# A minibinder against a bacterial thioredoxin-like protein

The target was a bacterial thiol-disulfide isomerase or thioredoxin.

Target sequence: MKSLLSLLFIITLSSSTFGQDVLPKMQIETLDGDNISLSSISEDDQLVIVSLWATWCVPCKNELDAINDVYDDWVDETKVKLYAISVDDSRTVKRVRPLVSGKGWEFEVLLDTNSDLKRQLNAPTIPVTLLVRNNKILYRHSGYTPGSEDELYEKIIELSK

Starting binder sequence: MPFSYYEYYFYYLMYRNKELFREFKEIVRYLRKKYPNSEEYRFFYYMLERYREFKVWYKRNVA

Predicted starting complex, target first:
């Protein structure tokens, strides 16, 4: 009797801790005000970097600056694309376009103004960096310290073979 | 113009020469790993930040 209860508890606990394996089915806003299907960014075997950031997040901006320094090389080597998805809300979303323009970031920028994506990814803190292909999350990392982009690069190379 | 003559010359060379910029990034990476608290690291990181500003300025005003 006790061993059956313990086994059922272990099974249900394991099921409840199962992580997010795919990007959620949702629309996402472009910087130009259009809505696209989130799954469309990684179609046709396209490897993408998804980076959750905000204009007020210093480590997020440090990571994206560091990636932008090498982004043309990464694109040339692997055809990877980066989508930087802002979680700025209605109070701060107007800061996104001028910041991106002033930084000269070359990758794509999307908007999660209502935090729907952030919430569905179970991302309580930013930055969060994902590698995604065919809507499947293949790699996930939280936080940034200077040089962390080297580990991301190695993972991109690994996944591109 | 917001860049000194030597800044403009050096950053322009990096802008035109990917290999030179790659070598510069390797120096920054080396200093970060080996000498993270050095004046040399601080100065090279400052130059990297200035180069990011140069690229934006150059594309807008010259190219």
């Amino acid at each position: 009797m006790k061993s059956l209860l313990s086994l059922l508890f272990i099974i249900t606990l394991s099921s409840s801790t199962f992580g997010q394996d795919v990007l959620p089915k949702m629309q996402i806003e472009t910087l130009d005000g259009d809505n696209i299907s989130l799954s469309s960014i990684s179609e046709d075997d396209q490897l993408v970097i998804v980076s959750l950031w905000a204009t007020w997040c210093v480590p997020c901006k440090n990571e994206l600056d560091a990636i932008n320094d090498v982004y043309d090389d990464w694109v040339d080597e692997t055809k990877v694309k980066l989508y930087a998805i802002s979680v700025d809300d209605s109070r701060t979303v107007k800061r996104v376009r001028p910041l991106v323009s002033g930084k000269g970031w070359e990758f794509e920028v999307l908007l999660d103004t209502n935090s729907d994506l952030k919430r569905q990814l179970n991302a309580p803190t930013i930055p969060v960096t994902l590698l995604v292909r065919n809507n499947k999350i293949l790699y996930r990392h939280s936080g940034y310290t200077p040089g962390s982009e080297d580990e991301l690069y190695e993972k991109i190379i690994e996944l591109s073979k | 113009m917001p860049f000194s003559y030597y800044e403009y010359y050096f950053y322009y060379l990096m802008y035109r020469n990917k290999e030179l910029f790659r070598e510069f990034k390797e120096i920054v990476r080396y200093l970060r790993k080996k000498y993270p608290n050095s004046e040399e690291y601080r100065f090279f990181y400052y130059m990297l930040e200035r180069y990011r500003e140069f690229k934006v300025w150059y594309k807008r005003n010259v190219a």

All structures and binding outcomes described here were predicted by computation, and none was measured.

## Binder helices 2 and 3 and the target's aspartates

The first variant, K18R+F21R, showed a large decrease in predicted affinity from its parent, the starting design. In the parent's helix 2, Lys18 formed salt bridges with target Asp72 and Asp76, and Phe21 lay against target Asp69. The variant could not be placed reliably on the target. Since arginine preserved the charge at position 18, loss of the aromatic ring was a plausible cause, though neither substitution was tested alone.

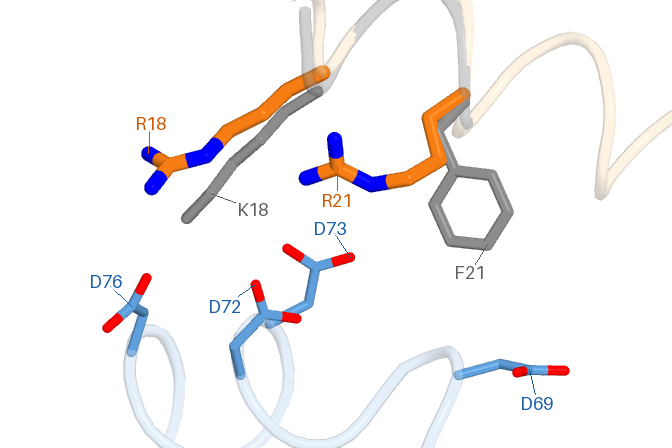
K18R+F21R overlaid on the parent's pose near target Asp69, Asp72, Asp73 and Asp76, with old side chains gray, new ones orange and target residues blue. Dashes in these pictures mark polar contacts in a single prediction; the description keeps to bonds found in a majority of the models.

Predicted affinity also fell sharply with K18E+R52P. Glutamate put a negative charge where binder Lys18 had paired with the target's aspartates. In binder helix 3, Arg52 had rested against target Asp65 and formed a salt bridge with Asp69; proline offers no such charge and tends to break helices. No dependable binding mode emerged, and either substitution could have been responsible.

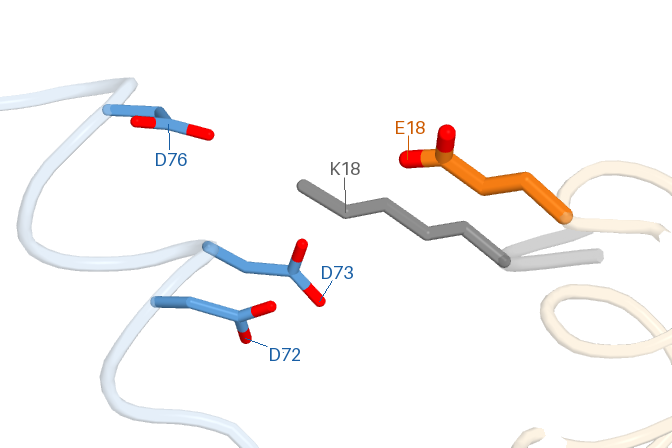
K18E overlaid on the parent's pose, beside target Asp72, Asp73 and Asp76.

K25E+L48I greatly decreased predicted affinity. The parent's Lys25, in helix 2, donated a hydrogen bond to the backbone of target Asp69 and touched Val70, while its Leu48, in helix 3, only grazed Asp69. The variant's placement was uncertain. Glutamate cannot donate that bond and was probably repelled by the acidic surface, although the branching of isoleucine may also have mattered.

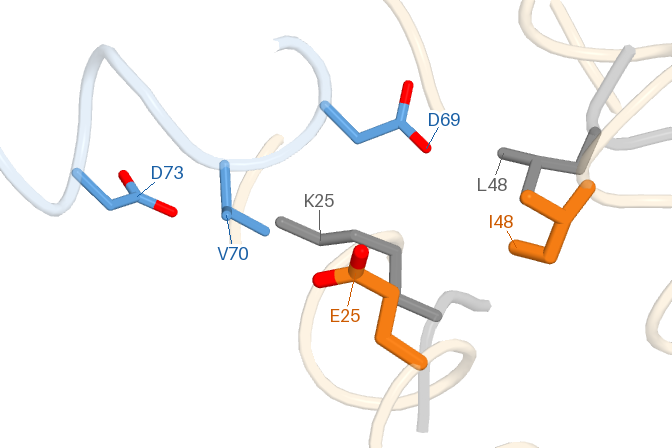
K25E+L48I with target Asp69, Val70 and Asp73.

With K18M+R52I, predicted affinity again dropped steeply. Both substitutions exchanged a positive side chain for a hydrophobic one, removing the partners of target Asp72 and Asp76 on one binder helix and of Asp69 on the other. No reliable complex was predicted, which suggested that losing these charges could be costly even without a charge reversal or a proline.

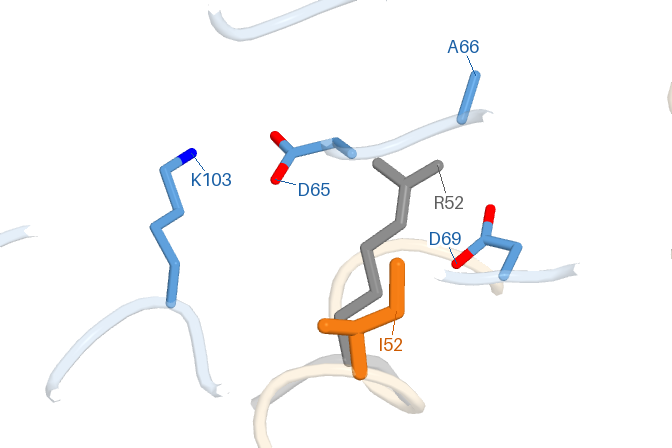
R52I superimposed on the parent's pose, with target Asp65, Ala66, Asp69 and Lys103.

R32L+L48R decreased predicted affinity. Binder Arg32, further along helix 2, had leaned on Pro146 in a target loop, and binder Leu48 had been at the fringe of target Asp69. An arginine near that aspartate might have seemed complementary, yet the variant had no well-defined position. The net charge was unchanged, so the placement and shape of the side chains appeared to matter too.

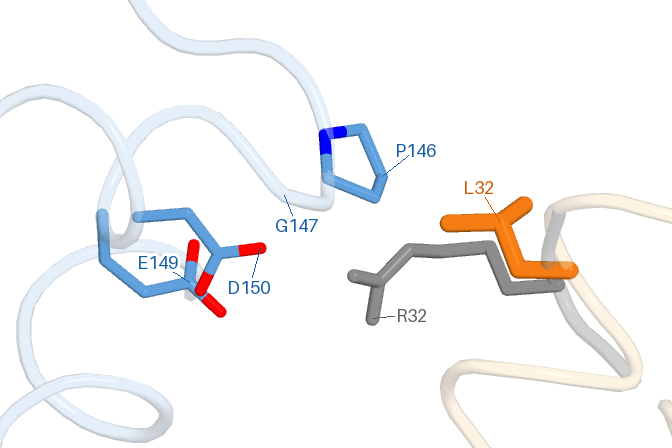
R32L overlaid on the parent's pose, near target Pro146, Gly147, Glu149 and Asp150.

L20F+K25Y produced a large increase in predicted affinity and became the new parent. Binder position 20 had no persistent target contact before or after. At position 25, lysine's hydrogen bond to the target backbone gave way to a tyrosine lying against both Asp69 and Val70, and binder Arg52 gained a salt bridge with target Asp65. The broad ring may have seated helix 2 better, although an indirect contribution from Phe20 could not be excluded.

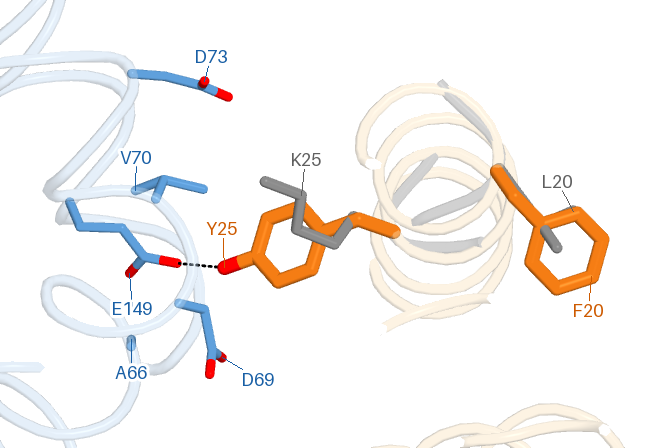
L20F+K25Y with target Ala66, Asp69, Val70, Asp73 and Glu149.

Against this parent, R22Q+R52W lowered predicted affinity greatly. Binder Arg22, in helix 2, had paired with target Asp73, and binder Arg52 with Asp65 and Asp69. Neither glutamine nor tryptophan can form a salt bridge, and the bulky indole may also have fitted poorly. The variant could not be positioned with confidence.

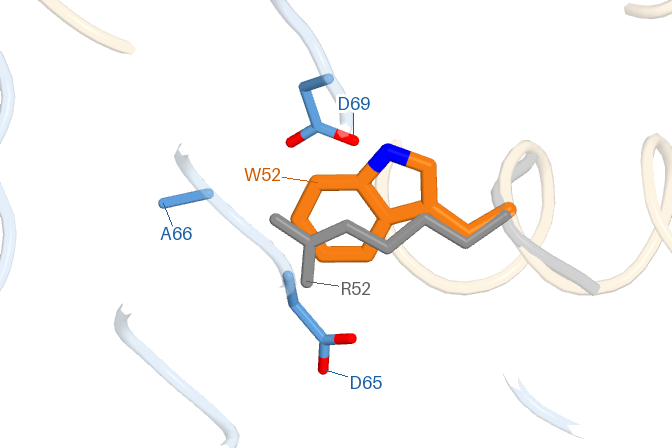
R52W superimposed on the parent's pose, beside target Asp65, Ala66 and Asp69.

## The target surfaces around Pro146 and Ser101

A large decrease in predicted affinity followed R29V+K59R. In binder helix 2, Arg29 had formed a salt bridge with target Asp150, which valine scarcely reached. In helix 3, Lys59 had paired with target Glu106, whereas arginine merely brushed Gly102 and Gly104. Keeping a charge therefore did not guarantee keeping its partner.

Elsewhere, binder Lys33 and Lys55 gained salt bridges with target Glu154 and Asp69, respectively, and binder Tyr45 met target Pro146. These apparently could not offset the losses, which included binder Tyr25's contact with target Asp69, Arg52's bridge to target Asp65 and Arg60's hydrogen bond to the backbone of target Ser101.

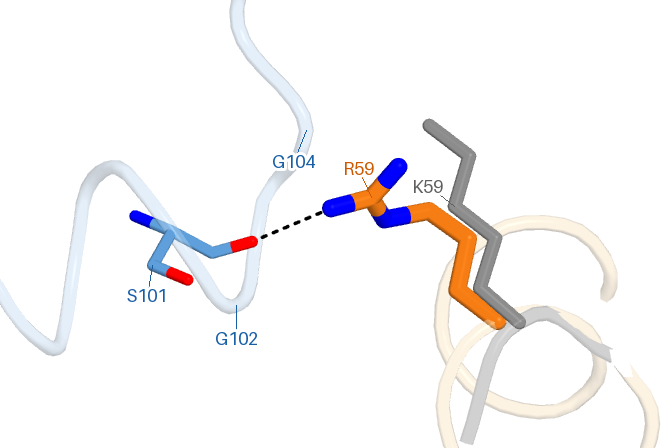
K59R with the parent overlaid on the variant's pose, near target Ser101, Gly102 and Gly104.

Predicted affinity decreased with R32Y+R60F. The parent's Arg32 lay along target Pro146 and Gly147 and paired with Asp150; tyrosine contacted Thr145 and Pro146 but supplied no salt bridge. In binder helix 3, phenylalanine gave up Arg60's hydrogen bonds to target Ser101 and found no lasting partner.

The binder also shifted. Its Lys18 switched from target Asp72 to Asp73, its Tyr25 left Asp69 and Val70 for Glu149, and its Arg29 met Gly147. The replaced arginines may thus have helped hold the helices in register.

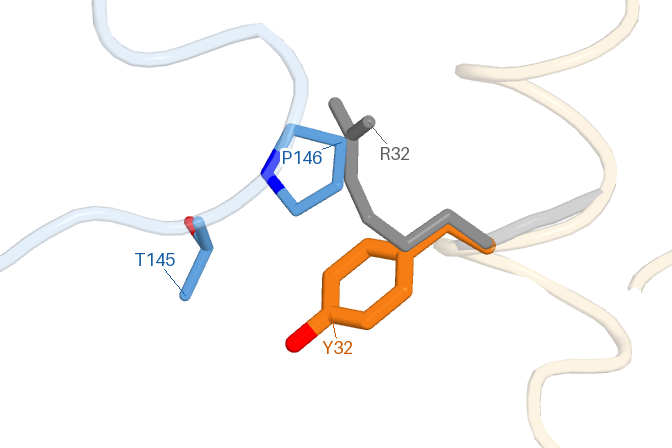
R32Y with the parent overlaid on the variant's pose, beside target Thr145 and Pro146.

F21L+R32V caused a steep decrease in predicted affinity. Leucine kept binder position 21 hydrophobic but lacked the flat ring that had covered target Asp69. Valine had neither the reach nor the charge with which Arg32 had engaged target Pro146, Gly147 and Asp150. Both losses could have contributed, but the modelled complex was too uncertain to show new contacts.

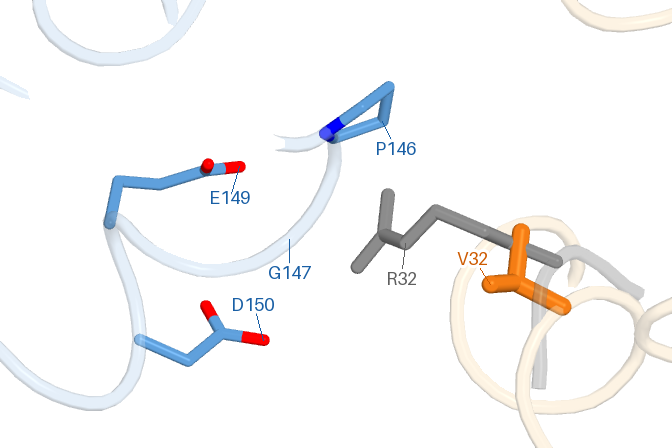
R32V overlaid on the parent's pose, with target Pro146, Gly147, Glu149 and Asp150.

For R52K+R60Q, predicted affinity was far below the parent's. Lysine retained the charge that binder Arg52 had presented to target Asp65 and Asp69, and glutamine could in principle still hydrogen-bond to target Ser101. Even so, no convincing binding mode remained. Arginine's length and its flat guanidinium group, able to donate several hydrogen bonds at once, seemed important at one or both positions.

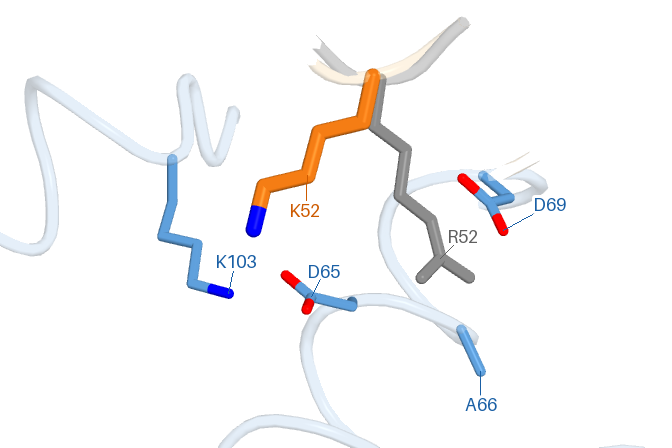
R52K superimposed on the parent's pose, near target Asp65, Ala66, Asp69 and Lys103.

## The binder's scaffold and its contact face

M1S+F10L increased predicted affinity and was carried forward. Position 1 lay at the binder's amino terminus and position 10 in helix 1, and neither touched the target consistently with the old or the new side chain. The contacts did not explain the gain.

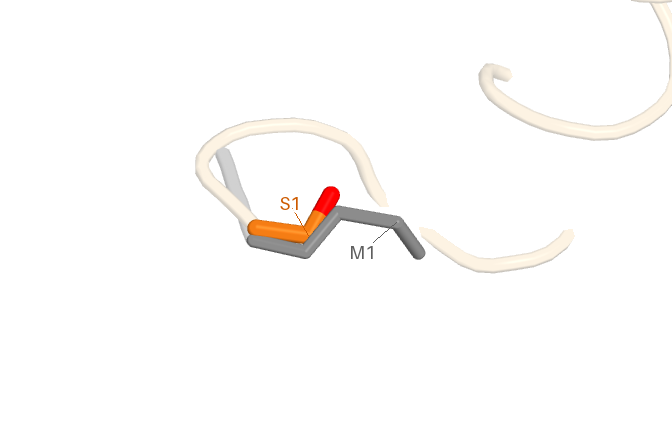
M1S, with no target residue near enough to be drawn.

Y25R+R32E brought a decrease in predicted affinity from the updated parent. Binder Arg25 stayed against target Val70 and formed a salt bridge with Glu149, but lost the tyrosine's contact with Asp69. Binder Glu32 still touched target Pro146, without the Gly147 contact or the Asp150 salt bridge. The new ion pair apparently did not make up for removing the ring and placing a carboxylate near an acidic part of the target.

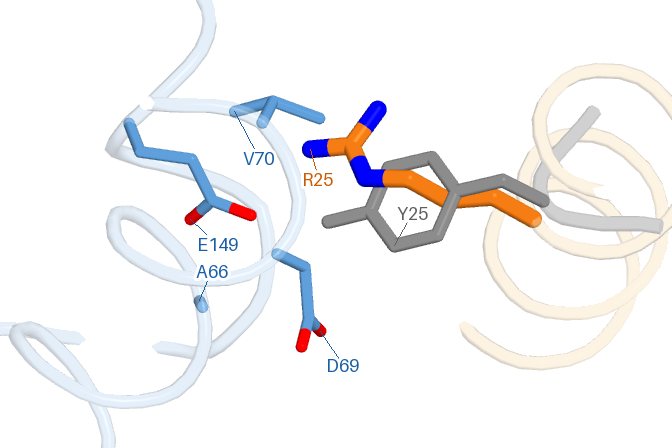
Y25R with target Ala66, Asp69, Val70 and Glu149.

R52N+R60T decreased predicted affinity sharply. The parent's Arg52 lay against target Asp65 and paired with Asp69, while its Arg60 hydrogen-bonded to target Ser101. With short, neutral side chains at both sites, the binder could not be placed reliably. Polarity alone was probably no substitute for arginine's reach and charge.

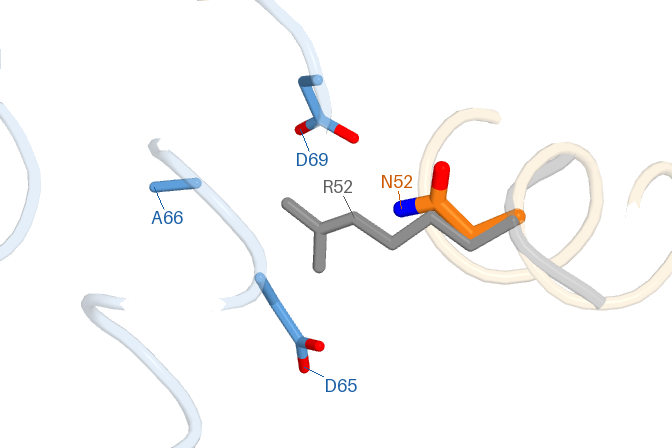
R52N overlaid on the parent's pose, beside target Asp65, Ala66 and Asp69.

Predicted affinity increased with Y12R+Y45F, which became the parent. Neither binder position 12, in helix 1, nor position 45, in helix 3, had a stable target contact before or after, so direct interactions offered no explanation. Added positive charge might have favored the acidic target from a distance, or the substitutions might have affected the binder's own fold.

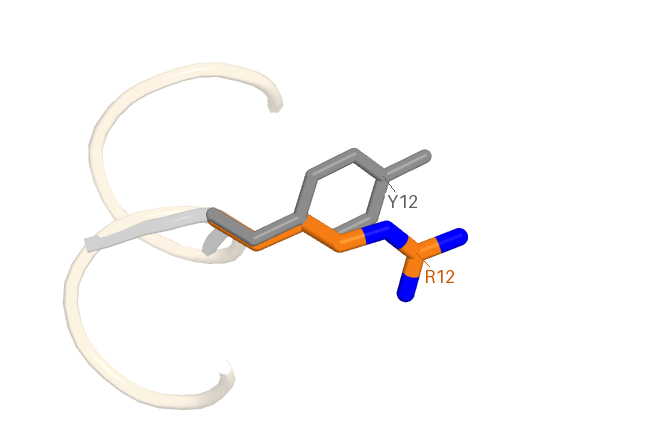
Y12R, with no target residue within drawing distance.

## Around target Asp69, Glu106 and Asp150

R32I+L48R led to a large decrease in predicted affinity. Isoleucine removed the charge with which binder Arg32 had paired with target Asp150. Binder Leu48 by then sat against target Asp69, and a longer, charged side chain may have crowded that spot. As with R32L+L48R, no reliable complex emerged, but both variants also lacked Arg32, so L48R could not be judged alone.

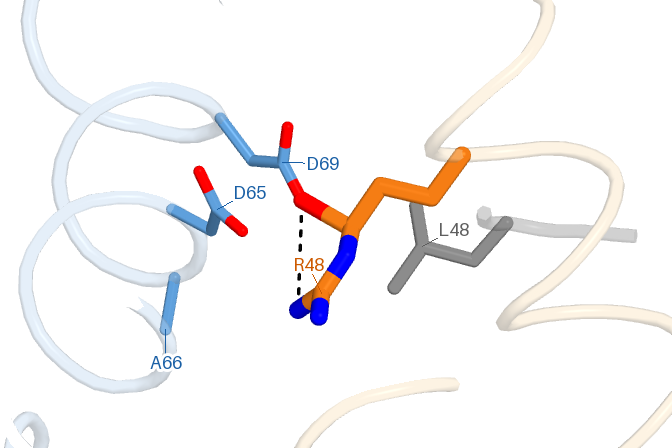
L48R with target Asp65, Ala66 and Asp69.

With K55Y+K59H, predicted affinity decreased greatly. In binder helix 3, Lys55 had only skimmed target Asn68 and Asp69, and the tyrosine instead hydrogen-bonded to target Glu106. That glutamate lost its salt bridge to binder Lys59, since the shorter, mostly neutral histidine made no sustained contact. A neutral hydrogen bond seemed a poor exchange for the ion pair.

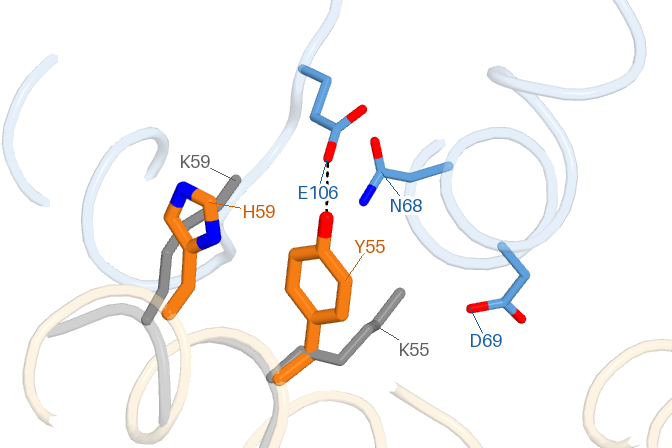
K55Y+K59H with target Asn68, Asp69 and Glu106.

R32N+L48A likewise lowered predicted affinity steeply. Asparagine lacked the length and charge that binder Arg32 had brought to target Pro146, Gly147 and Asp150, and alanine removed most of the side chain that had met target Asp69. The variant's placement was uncertain, plausibly because both helices had lost contact surface.

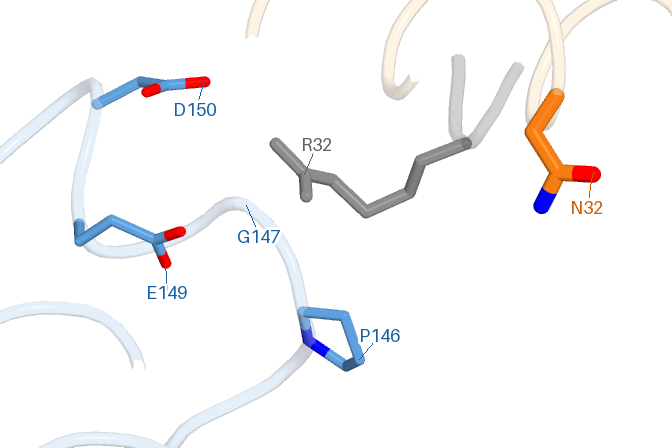
R32N with target Pro146, Gly147, Glu149 and Asp150.

## The interface as a whole

The best design was the Y12R+Y45F variant, which also carried L20F+K25Y and M1S+F10L. Its predicted affinity was far above that of the starting design, and its interface was modelled with confidence.

Final binder sequence: SPFSYYEYYLYRLMYRNKEFFREFYEIVRYLRKKYPNSEEYRFFFYMLERYREFKVWYKRNVA

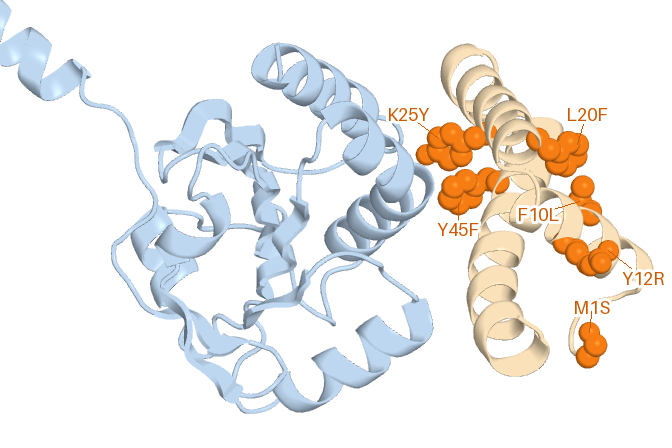
The final complex, with the target pale blue, the binder pale orange and side chains that differ from the start shown as orange spheres.

The predictions favored long, positive side chains matched to particular target carboxylates. On binder helix 2, Lys18 paired with target Asp72, Arg22 with Asp73, and Arg29 and Arg32 with Asp150, with Arg32 also covering target Pro146 and Gly147. On binder helix 3, Arg52 bridged target Asp65 and Asp69, Lys59 paired with Glu106, and Arg60 hydrogen-bonded to Ser101. Amid these charges, they favored aromatic or hydrophobic side chains: binder Phe21, Tyr25 and Leu48 around target Asp69, with the tyrosine extending over Val70. Substitutions outside the contact face also raised predicted affinity.

Because substitutions came in pairs, the preference at any single position remained an inference. With that caution, the predictions argued against acidic residues on the binding face, against short, hydrophobic or aromatic replacements for the salt-bridging residues, and against arginine at binder positions 21, 25 and 48. Even exchanges between lysine and arginine, at positions 18, 52 and 59, appeared only in variants with much lower predicted affinity.